# Shaping a nanobody against a GreA/GreB C-terminal domain

Our target is the transcription elongation factor GreA/GreB C-terminal domain-containing protein from a Chloroflexota bacterium.

Here is its sequence: MTTIVCDRDTVKVGSRVRVLFSDGEEEYTIVGVEDADAVSRRISMESPLAVALLGHGAGEQVKVRAPGGLRAVTILDIASIY

And here is the starting nanobody, numbered sequentially: QVQLVESGGGLVQAGGSLTLSCVASGRTSSIDAMGWFRQAPGKEREFVAAIDLIDGSTNYADSVKGRFTISRDDAKNTVYLQMNSLKPEETAVYYCAAQDLFGTRDRPNDYAYWGQGTQVTVSS

Here is the predicted structure of the unmutated complex.
Amino acid sequence: MTTIVCDRDTVKVGSRVRVLFSDGEEEYTIVGVEDADAVSRRISMESPLAVALLGHGAGEQVKVRAPGGLRAVTILDIASIY
Amino acid sequence: QVQLVESGGGLVQAGGSLTLSCVASGRTSSIDAMGWFRQAPGKEREFVAAIDLIDGSTNYADSVKGRFTISRDDAKNTVYLQMNSLKPEETAVYYCAAQDLFGTRDRPNDYAYWGQGTQVTVSS
Repeated sequence: MTTIVCDRDTVKVGSRVRVLFSDGEEEYTIVGVEDADAVSRRISMESPLAVALLGHGAGEQVKVRAPGGLRAVTILDIASIY
Repeated sequence: QVQLVESGGGLVQAGGSLTLSCVASGRTSSIDAMGWFRQAPGKEREFVAAIDLIDGSTNYADSVKGRFTISRDDAKNTVYLQMNSLKPEETAVYYCAAQDLFGTRDRPNDYAYWGQGTQVTVSS
């Protein structure tokens, strides 16, 4: 069974992305600016986290600026919202 | 993941002052802004003030500029709201809120974490 699907190779607007921070896992859905809802983990495509994630694939690590400096974020899984 | 606890509310006479505190705990290293909102009975939540934890910039609602000051103590993961020259119409529950991912500072939907609220009552 092959699980590689083109729609899940890279993060796009509409992706549901599971990530690993140094202190735990989170899941986000990347949405348009007008559809953001932080309580439900729907983050704007313009947010620093989303900008860092867009275009990257599972297994990749990206860096995001936070008050304590750059934070490493590892992409664990990418799914399409369709 | 992140808990916010407000304190410092209470009863004060018009023209008086109060300082609210909000202590953040949990996964606080990802928080990039903290702010205060308030809700009077029968009204919608209203933005009061916010502080950017990366660059220290502040934003205030027009109705509180010059009277309210938001500040932070990074060592204690605490944000303060100094409220001076209080008016009876500022009676409300005051909520602390935090953003962990870029957002507009005065939009409640851009805040992922919320405190339980602390009551401020301004009597004439």

Every interface here is a computer model, and every effect on binding is predicted from those models rather than measured.

## 1. p.Asp100His

We begin in the binder's CDR3 with p.Asp100His. The starting nanobody cannot be placed reliably on the target, so we don't know what the aspartate touches. The mutation is predicted to be harmless. Histidine forms a hydrogen bond to target Tyr28, but with no overall gain, the starting design remains our best so far, the incumbent.

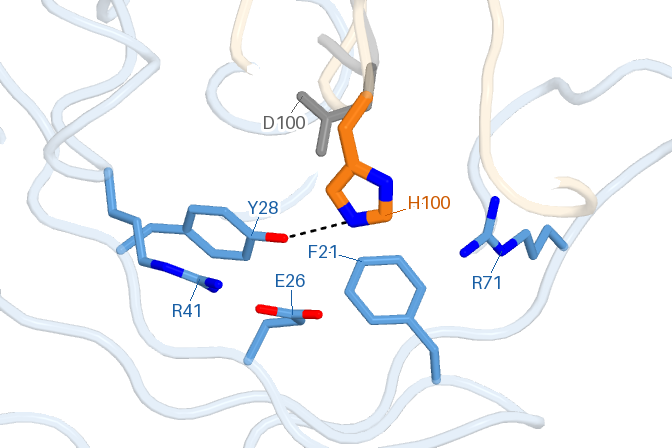
Here is p.Asp100His, with the old side chain gray, the new one orange, and target residues including Phe21, Tyr28 and Arg41 blue. Here and below, any dashes link polar atoms that lie close in one sampled model; the text goes by what most predictions agree on, which may be fewer bonds.

## 2. p.Asp110Ile

Further along CDR3, p.Asp110Ile replaces an acid with no known partners by a branched hydrocarbon. This is expected to hurt. The binding mode stays uncertain, so no contact explains the loss.

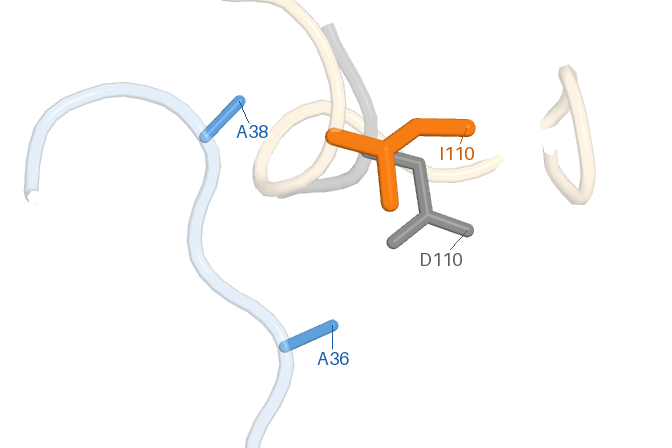
We see p.Asp110Ile beside target Ala36 and Ala38.

## 3. p.Phe102Leu

With p.Phe102Leu, a CDR3 ring whose contacts are unresolved becomes a smaller hydrophobic group. The design matches the incumbent in silico and is not kept. The ring seems dispensable here, although the nanobody still has no settled position.

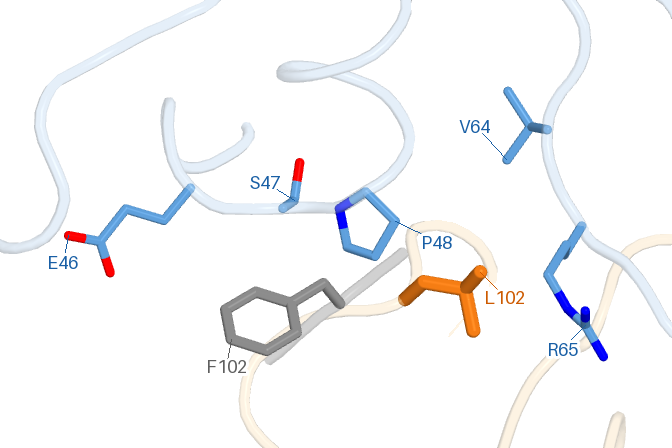
This is p.Phe102Leu with target Ser47, Pro48 and Val64.

## 4. Positions 27, 53, 101 and 109

Now all three binder loops change, through p.Arg27Tyr, p.Leu53Asn, p.Leu101Gln and p.Asn109Arg. None of the old residues has an established contact. The combination underperforms in silico. Making two leucines polar may remove useful hydrophobic surface, but we have no dependable structure and cannot single out a mutation.

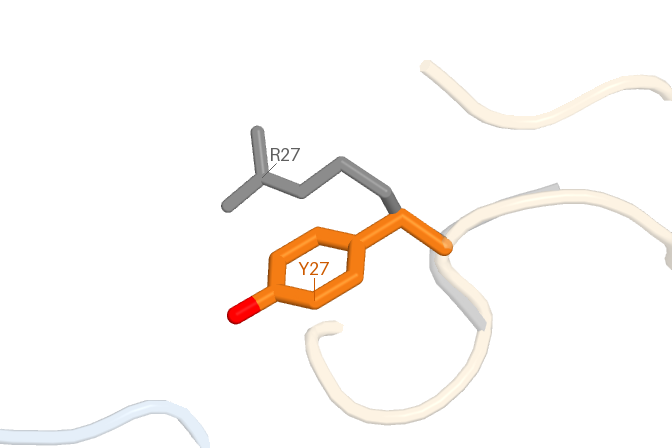
For p.Arg27Tyr, the old binder is laid onto the new pose, with no target residue near enough to draw.

## 5. p.Ala112Val

Next, p.Ala112Val adds two methyl groups to a CDR3 alanine whose surroundings are unclear. It is predicted to be harmful. Branching close to the backbone may strain the loop, though the model is too uncertain to show it.

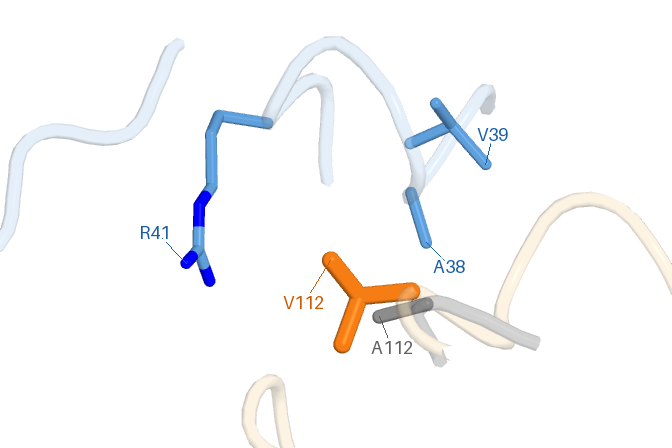
Target Ala38, Val39 and Arg41 accompany p.Ala112Val.

## 6. Positions 27, 101, 102 and 110

This design combines p.Arg27Asp in CDR1 with p.Leu101Tyr, p.Phe102Ser and p.Asp110Val in CDR3, all at sites without assigned partners. Together they are expected to hurt. No convincing complex emerges, and we cannot separate the charge reversal from the reshuffled hydrophobic groups.

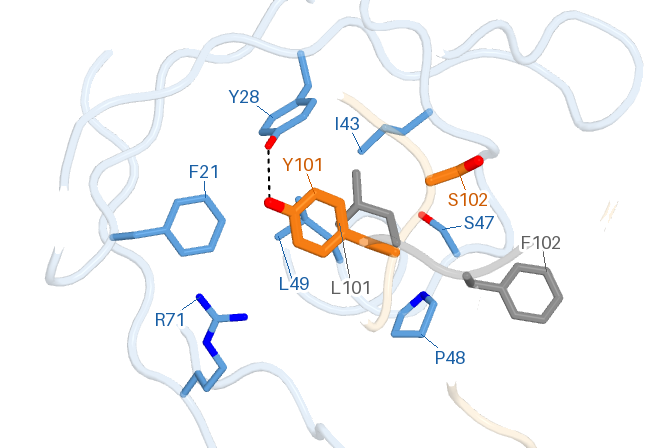
Here p.Leu101Tyr and p.Phe102Ser appear with target Phe21, Tyr28, Ile43 and Leu49.

## 7. p.Arg27Lys

In CDR1, p.Arg27Lys keeps the positive charge of an arginine whose contacts we cannot yet define. The swap is predicted to be harmless, and the incumbent stays. Similar chemistry may account for the tie, but the placement remains doubtful.

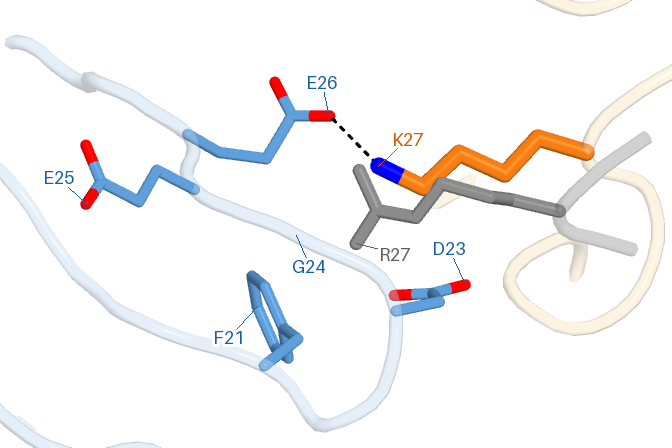
We view p.Arg27Lys near target Asp23, Glu25 and Glu26.

## 8. p.Ile31Met

Staying in CDR1, p.Ile31Met puts a flexible chain in place of a branched one with unknown neighbors. This is expected neither to help nor to hurt, so we leave it behind. There is again no trustworthy interface to interpret.

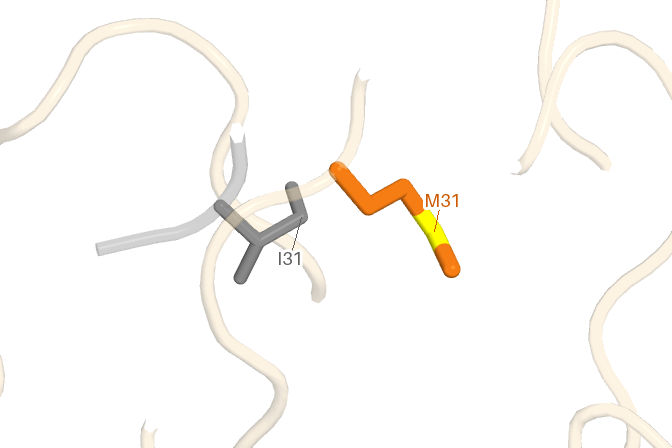
No target residue lies close enough to appear with p.Ile31Met.

## 9. p.Asp110Asn

What about p.Asp110Asn? Binder Asp110, still without defined contacts, loses its charge but keeps roughly its shape. The design ties with the incumbent in silico and is set aside. Its orientation is unresolved, though the contrast with isoleucine suggests that this site prefers a small polar group.

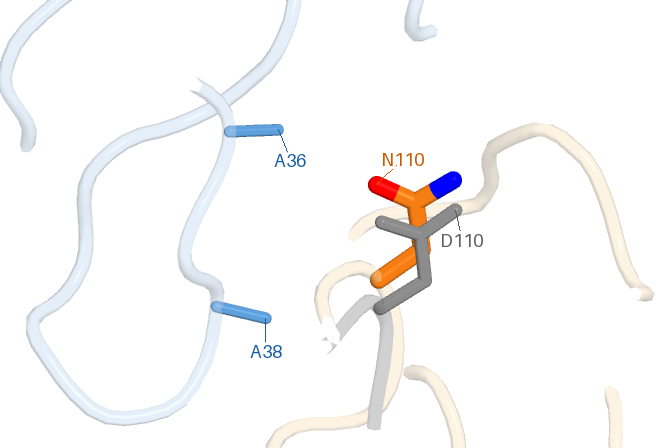
Target Ala36 and Ala38 are drawn with p.Asp110Asn.

## 10. p.Ala112Ile

Back at binder Ala112, whose partners remain undetermined, we have p.Ala112Ile. It underperforms in silico. The model offers no firm contacts, but valine and isoleucine now agree, hinting that this position tolerates bulk or branching poorly.

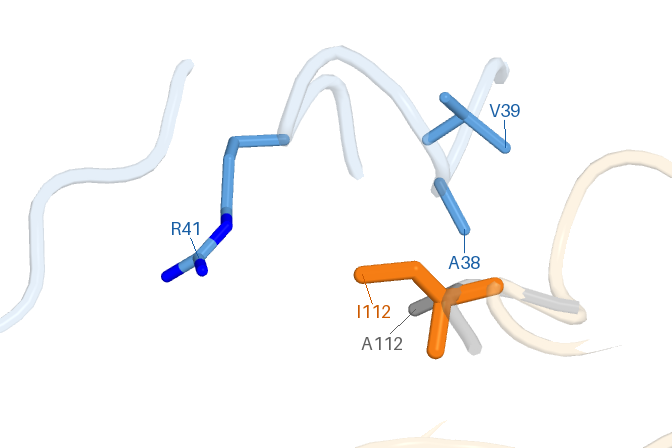
This view shows p.Ala112Ile with target Ala38, Val39 and Arg41.

## 11. Positions 29, 31, 101 and 109

Here p.Ser29Leu and p.Ile31Glu in CDR1 join p.Leu101Asp and p.Asn109Leu in CDR3, again with no starting contacts to guide us. The set is predicted to be harmful. Extra negative charge might suit this acid-rich target badly, but without a credible complex that is a guess.

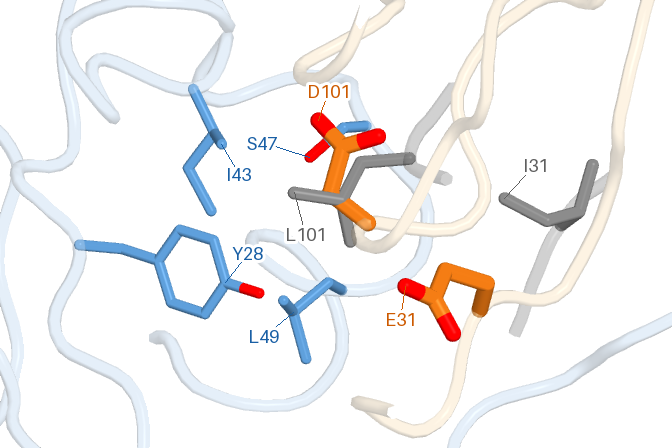
The close-up covers p.Leu101Asp and p.Ile31Glu, with target Tyr28, Ile43, Ser47 and Leu49.

## 12. p.Ser30Trp

With p.Ser30Trp, a small CDR1 residue with no identified partner becomes the largest aromatic one. This design outperforms the incumbent in silico and takes its place.

Now we have an interface to read. Binder Trp30 rests against target Phe21, Ala66 and Arg71 and forms a hydrogen bond to Asp23. An indole offers both a broad nonpolar face and a hydrogen-bond donor, so it plausibly anchors the loop on this mixed surface as serine could not.

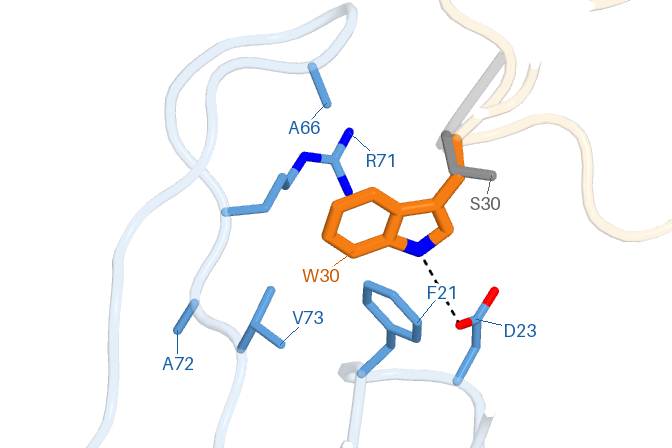
We see p.Ser30Trp among target Phe21, Asp23, Ala66 and Arg71.

## 13. p.Asp110Lys

Carrying Trp30 forward, we come to p.Asp110Lys, which reverses the charge of a binder residue that only grazes target Ala36 and Ala38. The mutation is expected to hurt. The nanobody's placement becomes uncertain again. Perhaps a long cationic side chain disturbs CDR3, since those faint contacts hardly explain the loss.

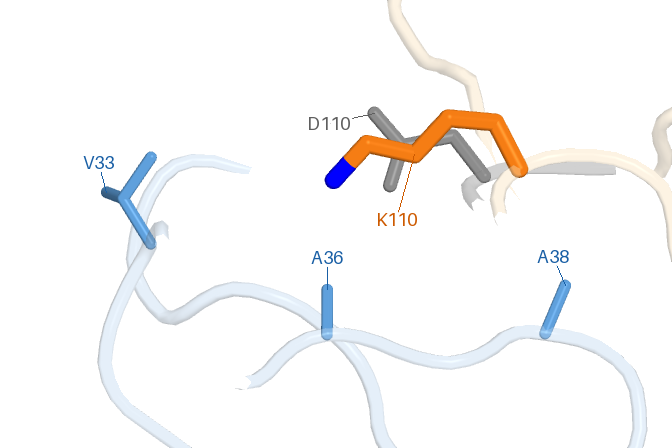
Here is p.Asp110Lys with target Val33, Ala36 and Ala38.

## 14. p.Asp100Phe

In the incumbent, binder Asp100 forms a salt bridge with target Arg41, and p.Asp100Phe replaces that acid with a nonpolar ring. It is predicted to be very helpful, giving us a new incumbent.

Phe100 lies against target Phe21. Next door, binder Leu101 gains packing with target Val64 and a backbone-to-backbone hydrogen bond with Leu49. Binder Trp30 switches its hydrogen bond from target Asp23 to Ser22, while binder Phe102 loses its packing on target Pro48.

Burying hydrophobic surface probably repays more than the salt bridge provides, since water competes for exposed charges. Histidine brings no such gain in design 1, but it is more polar and that design lacks Trp30.

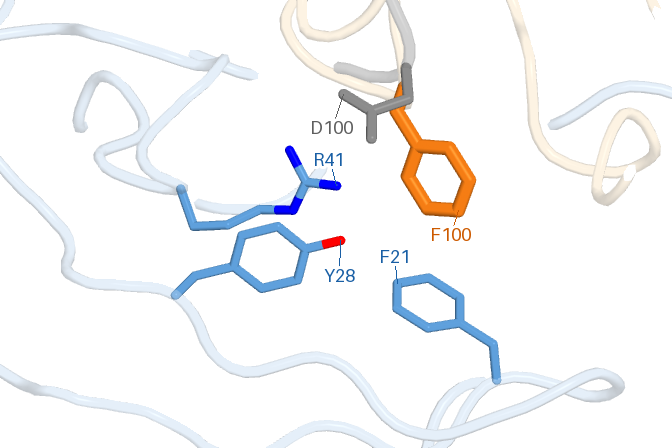
Target Phe21, Tyr28 and Arg41 are shown around p.Asp100Phe.

## 15. Positions 27, 31, 32 and 103

Now p.Arg27Gly, p.Ile31Thr and p.Asp32Tyr in CDR1 accompany p.Gly103Tyr in CDR3. Binder Arg27 makes salt bridges with target Asp23 and Glu26. Binder Ile31 and Asp32 brush target Pro67, and binder Gly103 skims target Pro48. The design underperforms in silico by a wide margin.

Both tyrosines find partners. Tyr103 meets target Pro48, while Tyr32 covers target Pro48, Arg65, Ala66 and Pro67 and hydrogen-bonds to the Arg65 backbone. Thr31 stays peripheral, and binder Leu101 picks up target Ile43. However, Gly27 holds no lasting contact, and binder Ser29, Trp30 and Leu101 lose their hydrogen bonds to target Asp23, Ser22 and Leu49, respectively. The lost salt bridges and hydrogen bonds may outweigh the new packing, although no mutation is isolated here.

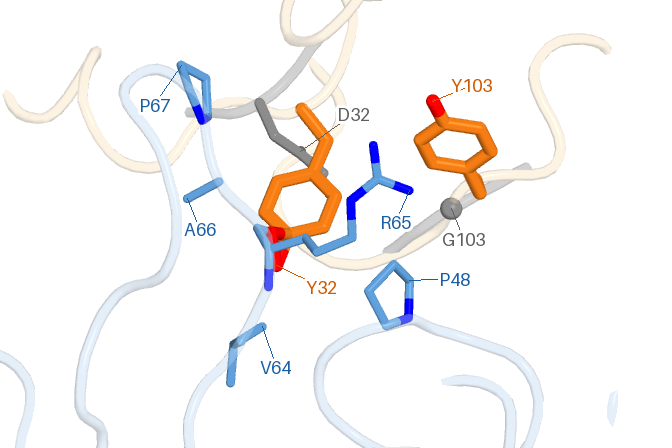
We see p.Asp32Tyr and p.Gly103Tyr with target Pro48, Arg65, Ala66 and Pro67.

## 16. p.Tyr111Trp

The mutation p.Tyr111Trp enlarges a CDR3 ring that lightly touches target Ala38 and Val39. It is predicted to be harmless, leaving the incumbent in place. Tryptophan makes the same glancing contacts, so its extra surface apparently goes unused.

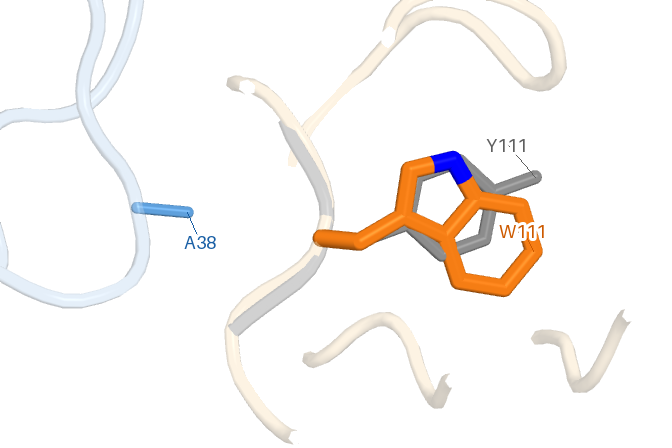
This is p.Tyr111Trp beside target Ala38.

## 17. p.Asp110Asn

We meet p.Asp110Asn again, now with Trp30 and Phe100 in the binder. The aspartate sits at the fringe, just reaching target Ala36, Ala38 and Ser44. This time the mutation is expected to help, and it joins the incumbent.

Asn110 only grazes the two alanines, so contacts do not explain the gain. Shedding a negative charge near an acidic target may matter only once the nanobody is anchored. The same mutation can fare differently in a different background.

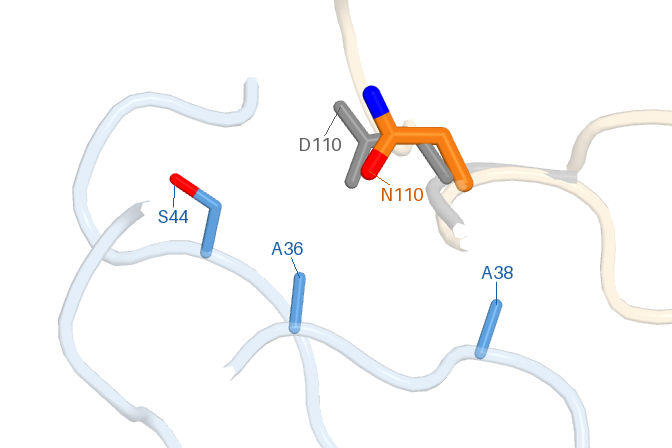
Here p.Asp110Asn appears with target Ala36, Ala38 and Ser44.

## 18. Positions 32, 53, 102 and 103

This design brings p.Asp32Ser in CDR1, p.Leu53Arg in CDR2, and p.Phe102Asn and p.Gly103Tyr in CDR3. Beforehand, binder Asp32 leans on target Pro67, and binder Leu53 has no consistent partner. Phe102 sits against target Tyr28, Ala38 and Ile43, while Gly103 skims target Ser47 and Pro48. The combination is predicted to be helpful and becomes the incumbent.

Arg53 now packs against target Pro67, while Ser32 and Asn102 make only light contacts. Tyr103 lies along target Ser44, Glu46, Ser47 and Pro48, with a hydrogen bond to Ser44. Binder Leu101 gains target Phe21 but loses its backbone bond to Leu49, and binder Trp30 loses its packing on target Val64.

Tyrosine's ring and hydroxyl seem suited to this partly polar patch. Yet Tyr103 also appears in design 15, so the credit belongs to the whole set.

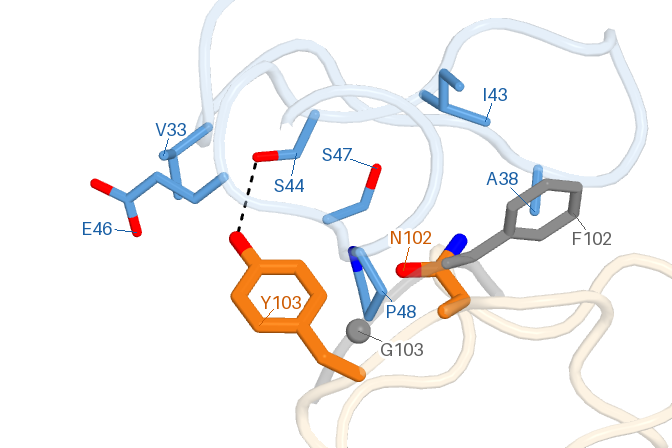
The view shows p.Phe102Asn and p.Gly103Tyr with target Ile43, Ser44, Glu46 and Pro48.

## What the predictions favor

The best design overall far outperforms the start in silico. It carries p.Ser30Trp, p.Asp32Ser, p.Leu53Arg, p.Asp100Phe, p.Phe102Asn, p.Gly103Tyr and p.Asp110Asn, and its interface is modelled with confidence.

Here is its sequence: QVQLVESGGGLVQAGGSLTLSCVASGRTSWISAMGWFRQAPGKEREFVAAIDRIDGSTNYADSVKGRFTISRDDAKNTVYLQMNSLKPEETAVYYCAAQFLNYTRDRPNNYAYWGQGTQVTVSS

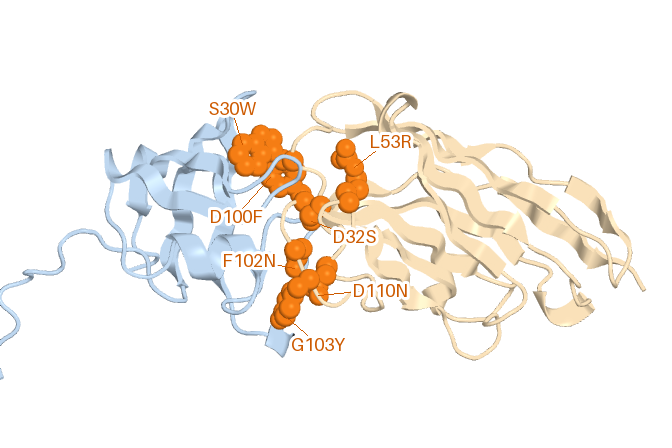
The whole complex shows the target in pale blue and the binder in pale orange, with side chains that differ from the start as orange spheres.

So what does this target want? Above all, the predictions favor a hydrophobic cluster around target Phe21. Binder Trp30, Phe100 and Leu101 all touch it, with Trp30 extending to target Ala66, Arg71 and Val73, Phe100 to Tyr28, and Leu101 to Leu49, Val64 and Ala66. The large aromatics at 30 and 100 have the strongest support, because each is predicted to help as a single mutation.

Around that core, the models favor a positive side chain at binder position 27, facing target Asp23 and Glu26. Binder Arg53 and Ile54 cover target Pro67, and binder Tyr103 spans the patch from target Ser44 to Pro48, though Arg53 and Tyr103 are supported only as part of a group. Hydrogen bonds also join the backbones of binder Asn109 and target Ala38, and link binder Tyr113 to target Arg41.

At the binder's edge, the predictions favor small side chains, with neutral, polar asparagine at 110 and alanine at 112. They argue against isoleucine or lysine at 110 and, at least in the starting background, against valine or isoleucine at 112. They also caution against gaining extra packing at the cost of CDR1's salt bridges and hydrogen bonds.